Scientist: The target is an alpha-1,2-fucosyltransferase from Brachyspira, possibly just one domain. Its site is a largely hydrophobic helical surface bordered by loops.

Target sequence: MKEFEKYDIKVGVHIRRGDYKYWNNGKYYYEDEVYNDKIEQFSNLFKDKKILFILFSNEEITLKPKQNYIISKCDWYDDHYLLSLCDYIIGAPSTFTIWVSFIGNVPLMHILSRDDKVDLNSFNVNVDMTPI

Starting binder, a 93-residue minibinder: NEEEEEQREIVNMFVEFKRHGKDEIYERSIRRMVEANIEGAKVFLETLREVLGDDEDLFFDILDDFEEVAIEVLAETDPDKLEKYLELLDRFR

This is the structural model for those sequences.
Amino acid sequence: MKEFEKYDIKVGVHIRRGDYKYWNNGKYYYEDEVYNDKIEQFSNLFKDKKILFILFSNEEITLKPKQNYIISKCDWYDDHYLLSLCDYIIGAPSTFTIWVSFIGNVPLMHILSRDDKVDLNSFNVNVDMTPI
Amino acid sequence: NEEEEEQREIVNMFVEFKRHGKDEIYERSIRRMVEANIEGAKVFLETLREVLGDDEDLFFDILDDFEEVAIEVLAETDPDKLEKYLELLDRFR
Repeated sequence: MKEFEKYDIKVGVHIRRGDYKYWNNGKYYYEDEVYNDKIEQFSNLFKDKKILFILFSNEEITLKPKQNYIISKCDWYDDHYLLSLCDYIIGAPSTFTIWVSFIGNVPLMHILSRDDKVDLNSFNVNVDMTPI
Repeated sequence: NEEEEEQREIVNMFVEFKRHGKDEIYERSIRRMVEANIEGAKVFLETLREVLGDDEDLFFDILDDFEEVAIEVLAETDPDKLEKYLELLDRFR
């Protein structure tokens, strides 16, 4: 947590792969270039802010964005908690990040298409929820 | 159906926080549910009972934790909601 004090904004990037290659014909299986694109678009929203991107995945992370980033090396329990402490979350659609957004009150954007635009209106907190 | 399965996933994650001693995220989960709408809490508790099955001791421990948090969060800010929450929890006991 102390490492995060250097930054104005922490953005969790949840990279979901593995079985998503086959789920819905791979609709939400995104290559590194898609995640890099969304990271760049986000950073352009806050030109005067120091942003740290924290990368999370269920498999080895090969992503190397140009922006400031770290890779989480935790189990999924600690990943869930750390994501809930971020200021924003971007990720492939999953129940995992929906629940994280609710628990942490964290604005969440799910990438529904490789062509999605990132702006502040893309982020929503799951406040109404029901924990379903 | 898909909605029921998603809810079970959420409840399973919550139970794992309790079982693995992840106290901060566990307590925060309860606080968020207490702050949110009570209908969601009802559905969550129904699903929790199903997921835990015969482990009544764990279920009642979790109900006690909900009661404690509800009192802490709502007693000063929304005592009418607290009364409804306590009534809800009693239905499961």

Colleague: Every structure and effect here is computed rather than measured. The residues we discuss up to position 44 are the binder's, and those from 75 onward are the target's. Each candidate is compared with the parent, the best design so far.

Scientist: E6 in helix 1 grazes target T95 and I132, while loop residue N37 grazes D128 and M129. Is E6→Q with N37→K predicted to gain or lose affinity?

Colleague: It is expected to gain, so this becomes the parent. Q6 rests against P131, and K37 only brushes D128. Removing negative charge and adding positive may suit that acidic neighbourhood, though neither replacement is isolated.

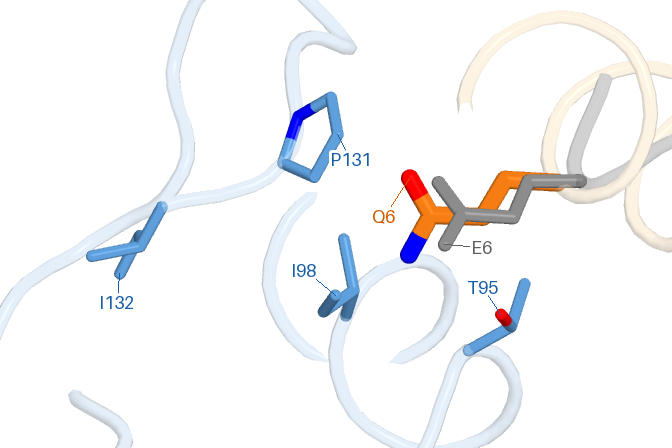
E6→Q near T95, I98 and P131, with the old side chain gray, the new one orange and target residues blue. The close-ups each come from a single predicted structure, whose polar contacts are dashed; the description keeps to bonds found in a majority of the models.

Scientist: M13 in helix 1 contacts W76, F96 and W99. R28 in helix 2 touches I103 and hydrogen-bonds to S84. Do M13→N and R28→F leave predicted binding unchanged?

Colleague: No, it falls sharply, and no reliable complex emerges. Asparagine probably suits the aromatic cluster poorly, and phenylalanine cannot supply arginine's hydrogen bond.

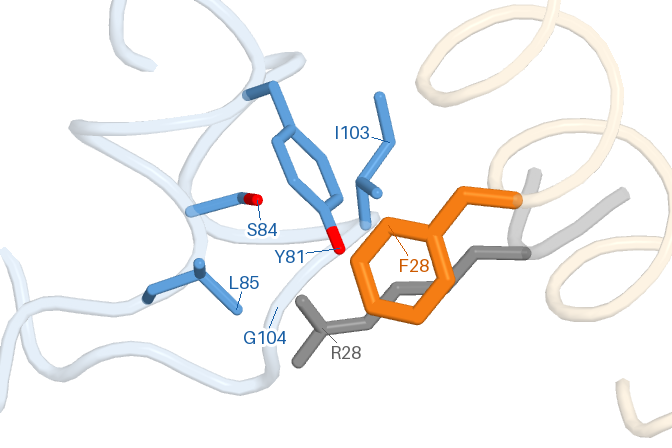
R28→F near Y81, S84 and I103.

Scientist: Q7 in helix 1 and G40 in helix 3 both skim M129. How do Q7→M and G40→V affect the computed favourability of binding?

Colleague: It goes up in the prediction, and both carry forward. M7 settles against M129 and V40 against D128, while binder F14 gains contact with W99. Added hydrophobic surface plausibly covers the target's loop better.

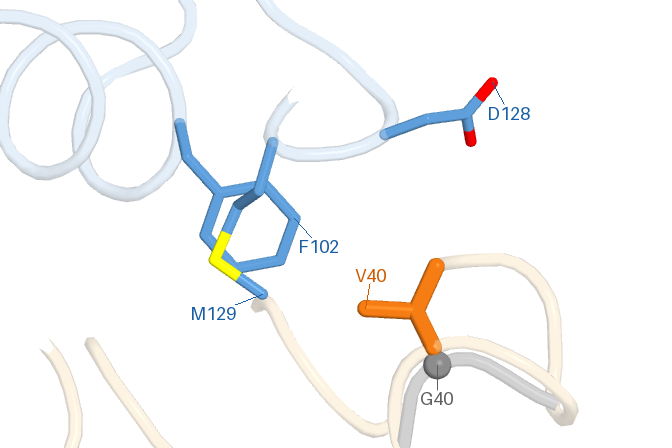
G40→V near F102, D128 and M129.

Scientist: E24 in helix 2 touches and hydrogen-bonds to Y81, and F44 in helix 3 grazes W99. Are E24→M and F44→L tolerated?

Colleague: No, predicted affinity is lost. M24 touches Y81 without the hydrogen bond, L44 only skims W99 and M129, and binder M33 loses M129. Either replacement could be responsible.

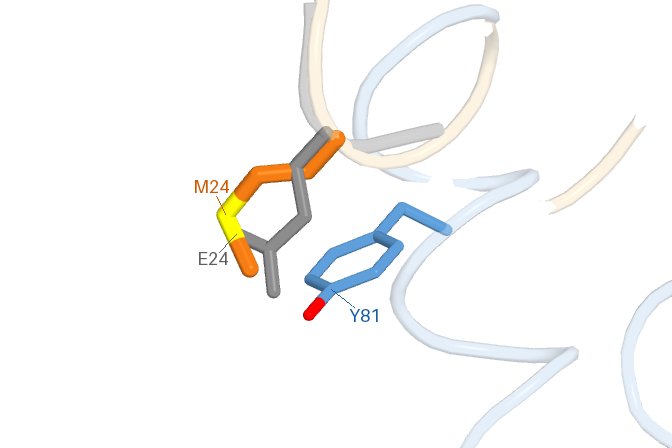
E24→M beside Y81.

Scientist: E3 in helix 1 touches P131, E24 still bonds to Y81, and E35 in helix 2 has no lasting target contact. Tell me whether E3→Y, E24→R and E35→Q together gain or lose modelled affinity.

Colleague: They gain predicted affinity, giving a new parent. Y3 lies against P131, R24 against Y81, and Q35 stays free. Aromatic rings often suit proline, and shedding negative charge may help. The Y81 hydrogen bond disappears here too, so it seems dispensable.

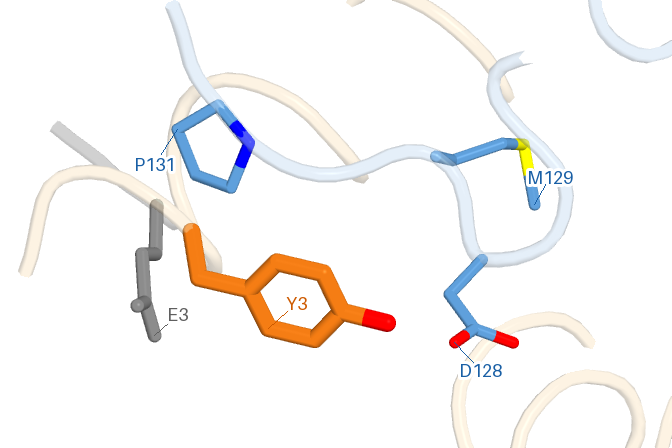
E3→Y near D128, M129 and P131.

Scientist: I10 in helix 1 contacts T95, W99 and M129. In helix 2, I25 contacts Y81 and I103, and M33 contacts W99, F102 and M129. Is the candidate with I10→V, I25→S and M33→Q expected to bind more tightly than the parent?

Colleague: No, predicted binding is far weaker, with no dependable placement on the target. Making these side chains smaller or more polar probably undermines the hydrophobic centre.

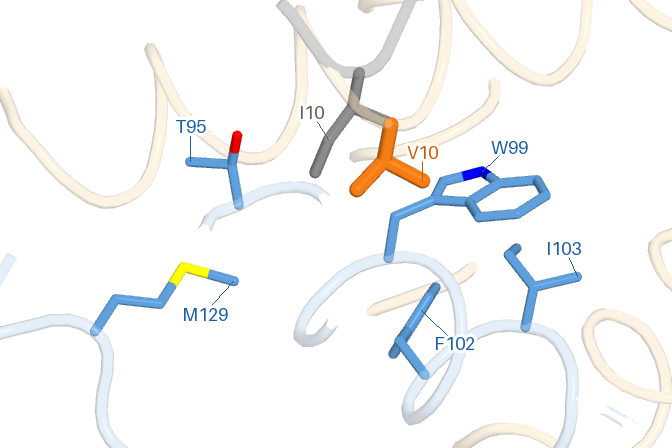
I10→V near T95, W99 and M129.

Scientist: R32 in helix 2 lies against F102, I103 and N105, hydrogen-bonding to N105 and the F102 backbone. F44 now rests on W99. Are R32→N and F44→Y predicted to raise or lower affinity?

Colleague: They are predicted to lower it greatly, and the binding arrangement becomes uncertain. Asparagine may lack arginine's reach, and tyrosine may put a hydroxyl into hydrophobic surroundings.

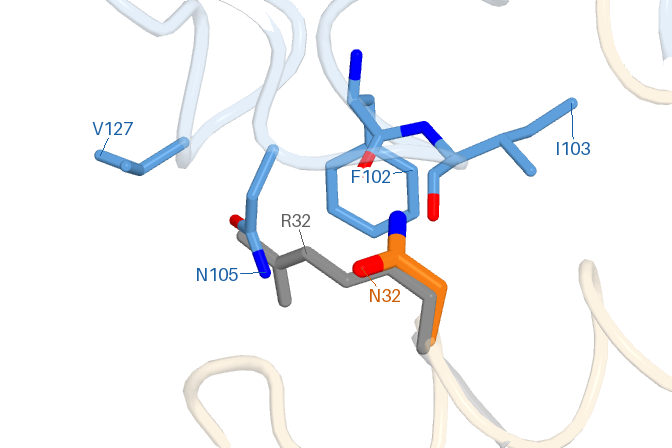
R32→N near F102, I103 and N105, with the variant laid onto the parent's pose.

Scientist: M33 touches W99, F102 and M129, and F44 touches W99. Do M33→F and F44→I leave modelled binding unchanged?

Colleague: No, predicted binding drops steeply. F33 keeps W99 and F102 but loses M129, while I44 trades W99 for M129. Both remain hydrophobic, which suggests that shape matters too.

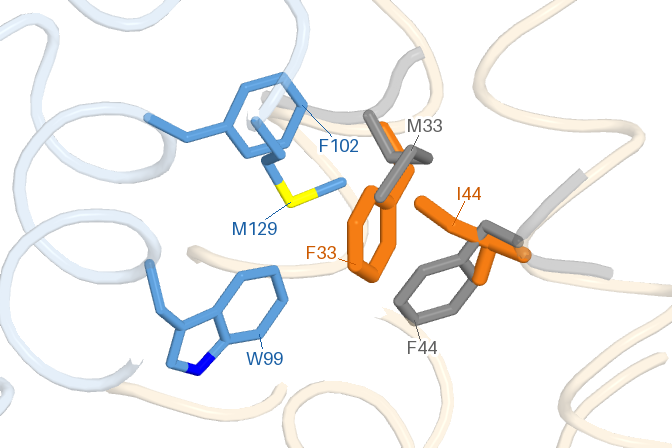
M33→F and F44→I near W99, F102 and M129.

Scientist: In helix 1, F17 contacts W76, Y77 and H80, while H20 touches and hydrogen-bonds to Y77. What do F17→Y and H20→L do to the computed favourability of binding?

Colleague: It rises in the prediction, and both are kept. Y17 contacts Y77, H80 and W99, hydrogen-bonding to the latter two, while L20 rests on Y77. The added hydroxyl plausibly finds polar partners among these rings, though leucine may contribute too.

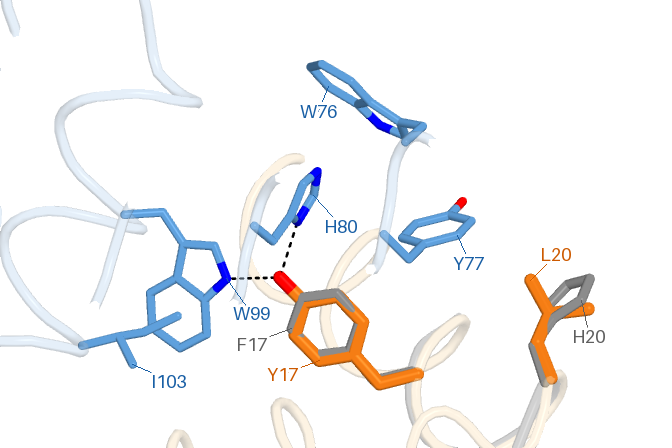
F17→Y and H20→L near Y77, H80 and W99.

Scientist: E2 in helix 1 touches P131, and R32 bonds to N105 and the F102 backbone. Are E2→Q and R32→E tolerated?

Colleague: No, computed affinity falls. Q2 loses steady contact with the target. E32 still touches F102 and I103 and bonds to N105, but the backbone bond goes, probably because a carboxylate cannot donate to a carbonyl.

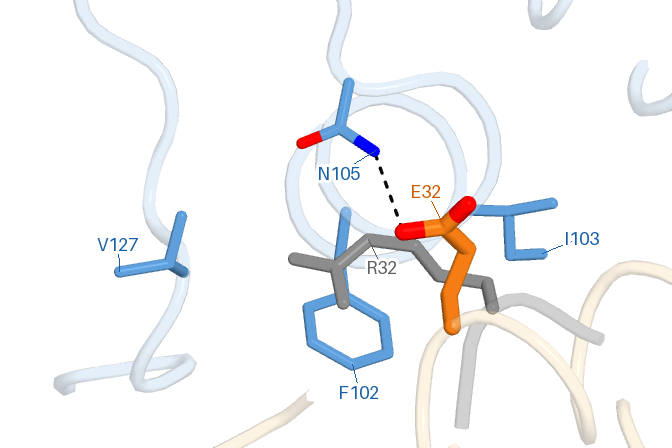
R32→E near F102, I103 and N105.

Scientist: E16 in helix 1 leans on Y77, and R32 spans F102, I103 and N105. Tell me whether E16→Q with R32→V gains or loses computed affinity.

Colleague: It is predicted to lose a great deal. Q16 shifts to W76. V32 keeps F102 and I103 but cannot replace arginine's hydrogen bonds, and binder R28 loses Y81 and I103, suggesting that helix 2 loosens.

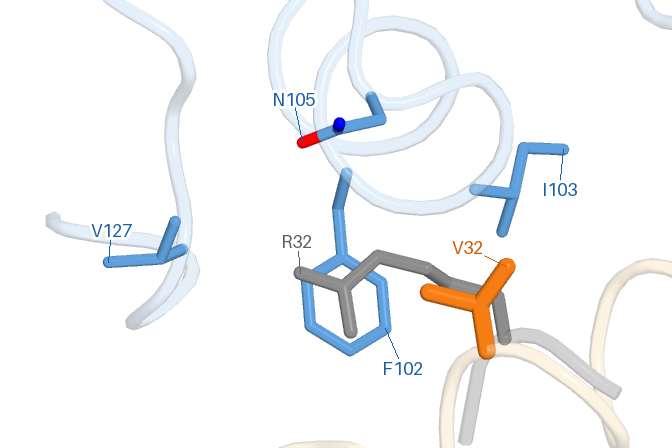
R32→V near F102, I103 and N105.

Scientist: Loop residue K22 touches Y77 and forms a salt bridge with D75. S29 in helix 2 touches W99. Are K22→I and S29→W predicted to give tighter binding than the parent?

Colleague: No, modelled binding is much weaker. I22 keeps Y77 but forfeits the salt bridge. W29 reaches H80, W99 and I103, yet its bulk may crowd the interface, since binder M13 loses H80.

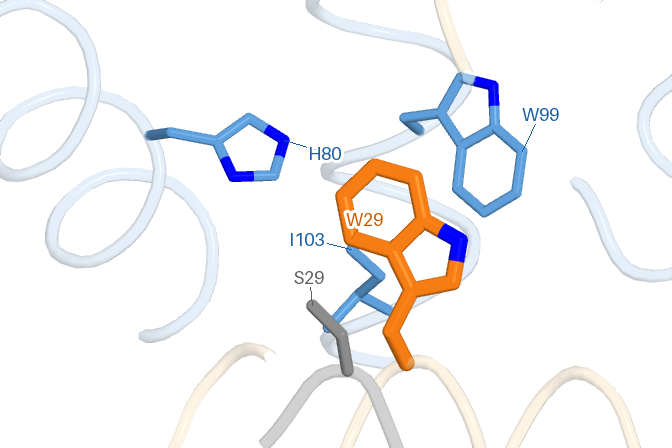
S29→W near H80, W99 and I103.

Scientist: F14 in helix 1 contacts W99, and M33 contacts W99 and F102. Is F14→L with M33→Y expected to gain or lose affinity?

Colleague: It is expected to lose. Both new residues keep those partners, so their contacts don't explain it. Elsewhere, binder M7 loses M129 and K37 loses a salt bridge to D128, hinting at a shifted fit.

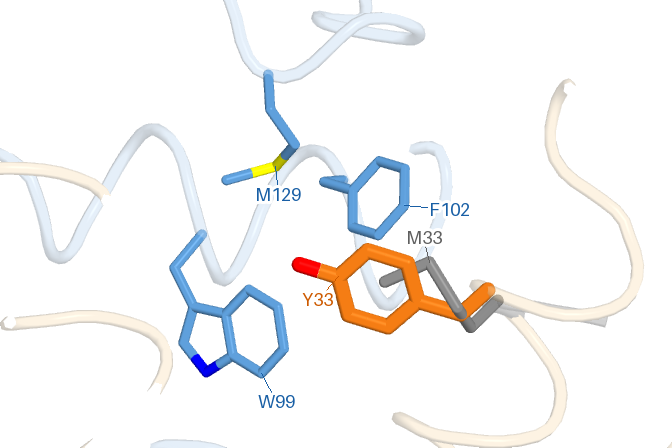
M33→Y near W99, F102 and M129.

Scientist: E16 touches Y77, and I25 sits against H80, Y81 and I103. Do E16→A and I25→L leave computed binding unchanged?

Colleague: No, predicted binding goes down. A16 touches W76 instead, and L25 exchanges I103 for Y77. Isoleucine's branching may fit better, but alanine's lost contact could matter as well.

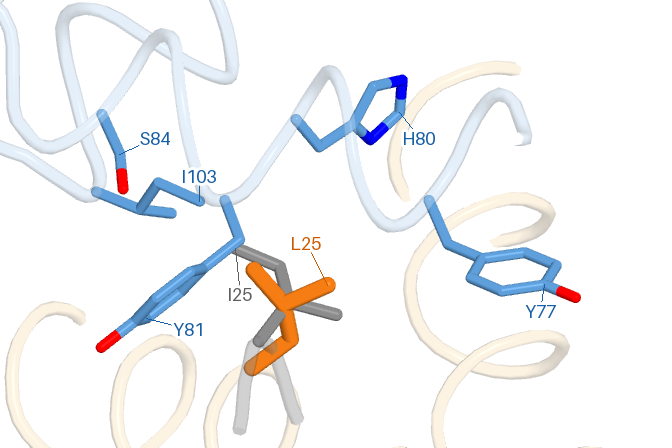
I25→L near Y77, H80, Y81 and I103.

Scientist: With R32 bonding to N105 and the F102 backbone, and K37 pairing with D128, how do R32→V and K37→R affect the modelled favourability of binding?

Colleague: It declines in the prediction. R37 preserves the salt bridge, while V32 again lacks the hydrogen bonds, making it the likelier cause. The drop is smaller than with E16→Q alongside, so the accompanying replacement seems to matter.

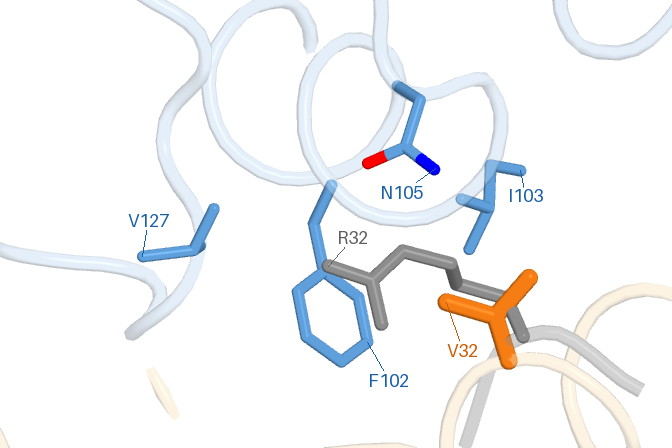
R32→V beside F102, I103 and N105.

Scientist: Q6 contacts T95, I98 and P131 and hydrogen-bonds to the M129 backbone. R28 contacts Y81 and I103 and bonds to S84's side chain and backbone. Are Q6→E and R28→L tolerated?

Colleague: No, predicted affinity falls heavily. E6 retains only P131 and L28 only Y81, while binder R32 loses its bonds to F102 and N105. Neither new side chain can donate hydrogen bonds, which probably weakens both edges of the interface.

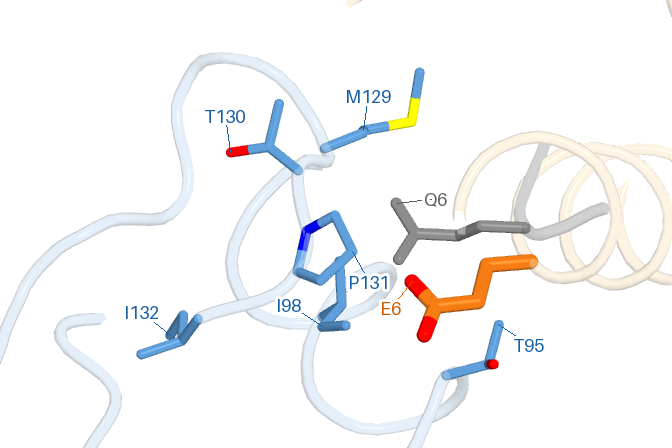
Q6→E near T95, I98, M129 and P131.

Scientist: Which design comes out best?

Colleague: The one carrying E3→Y, E6→Q, Q7→M, F17→Y, H20→L, E24→R, E35→Q, N37→K and G40→V. It is predicted to bind far better than the start, with a confidently modelled interface.

Final sequence: NEYEEQMREIVNMFVEYKRLGKDRIYERSIRRMVQAKIEVAKVFLETLREVLGDDEDLFFDILDDFEEVAIEVLAETDPDKLEKYLELLDRFR

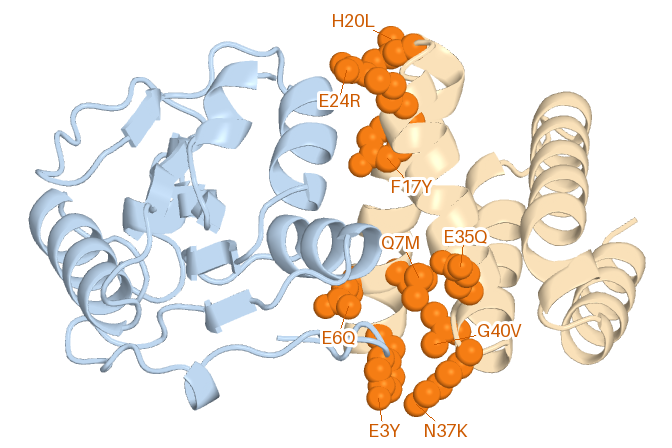
The whole final complex, with the target pale blue, the binder pale orange and side chains that differ from the start as orange spheres.

Scientist: What does this target want from a binder?

Colleague: The predictions favor a closely fitted hydrophobic centre, with binder I10, M13, F14, I25, M33 and F44 covering the target surface around W99, F102 and I103. Y17 adds an aromatic ring that hydrogen-bonds to H80 and W99, L20 covers Y77, and Y3 and M7 meet P131 and M129.

Around that centre, they favor long hydrogen-bond donors: Q6 for the M129 backbone, R28 for S84, and R32 for N105 and the F102 backbone. K22 and K37 supply positive charges opposite D75 and D128.

They argue against small polar residues in the centre, aromatics at 33, replacing R28 or R32, and possibly bulk at 29. Because the replacements come in groups, each preference for a single position remains an inference.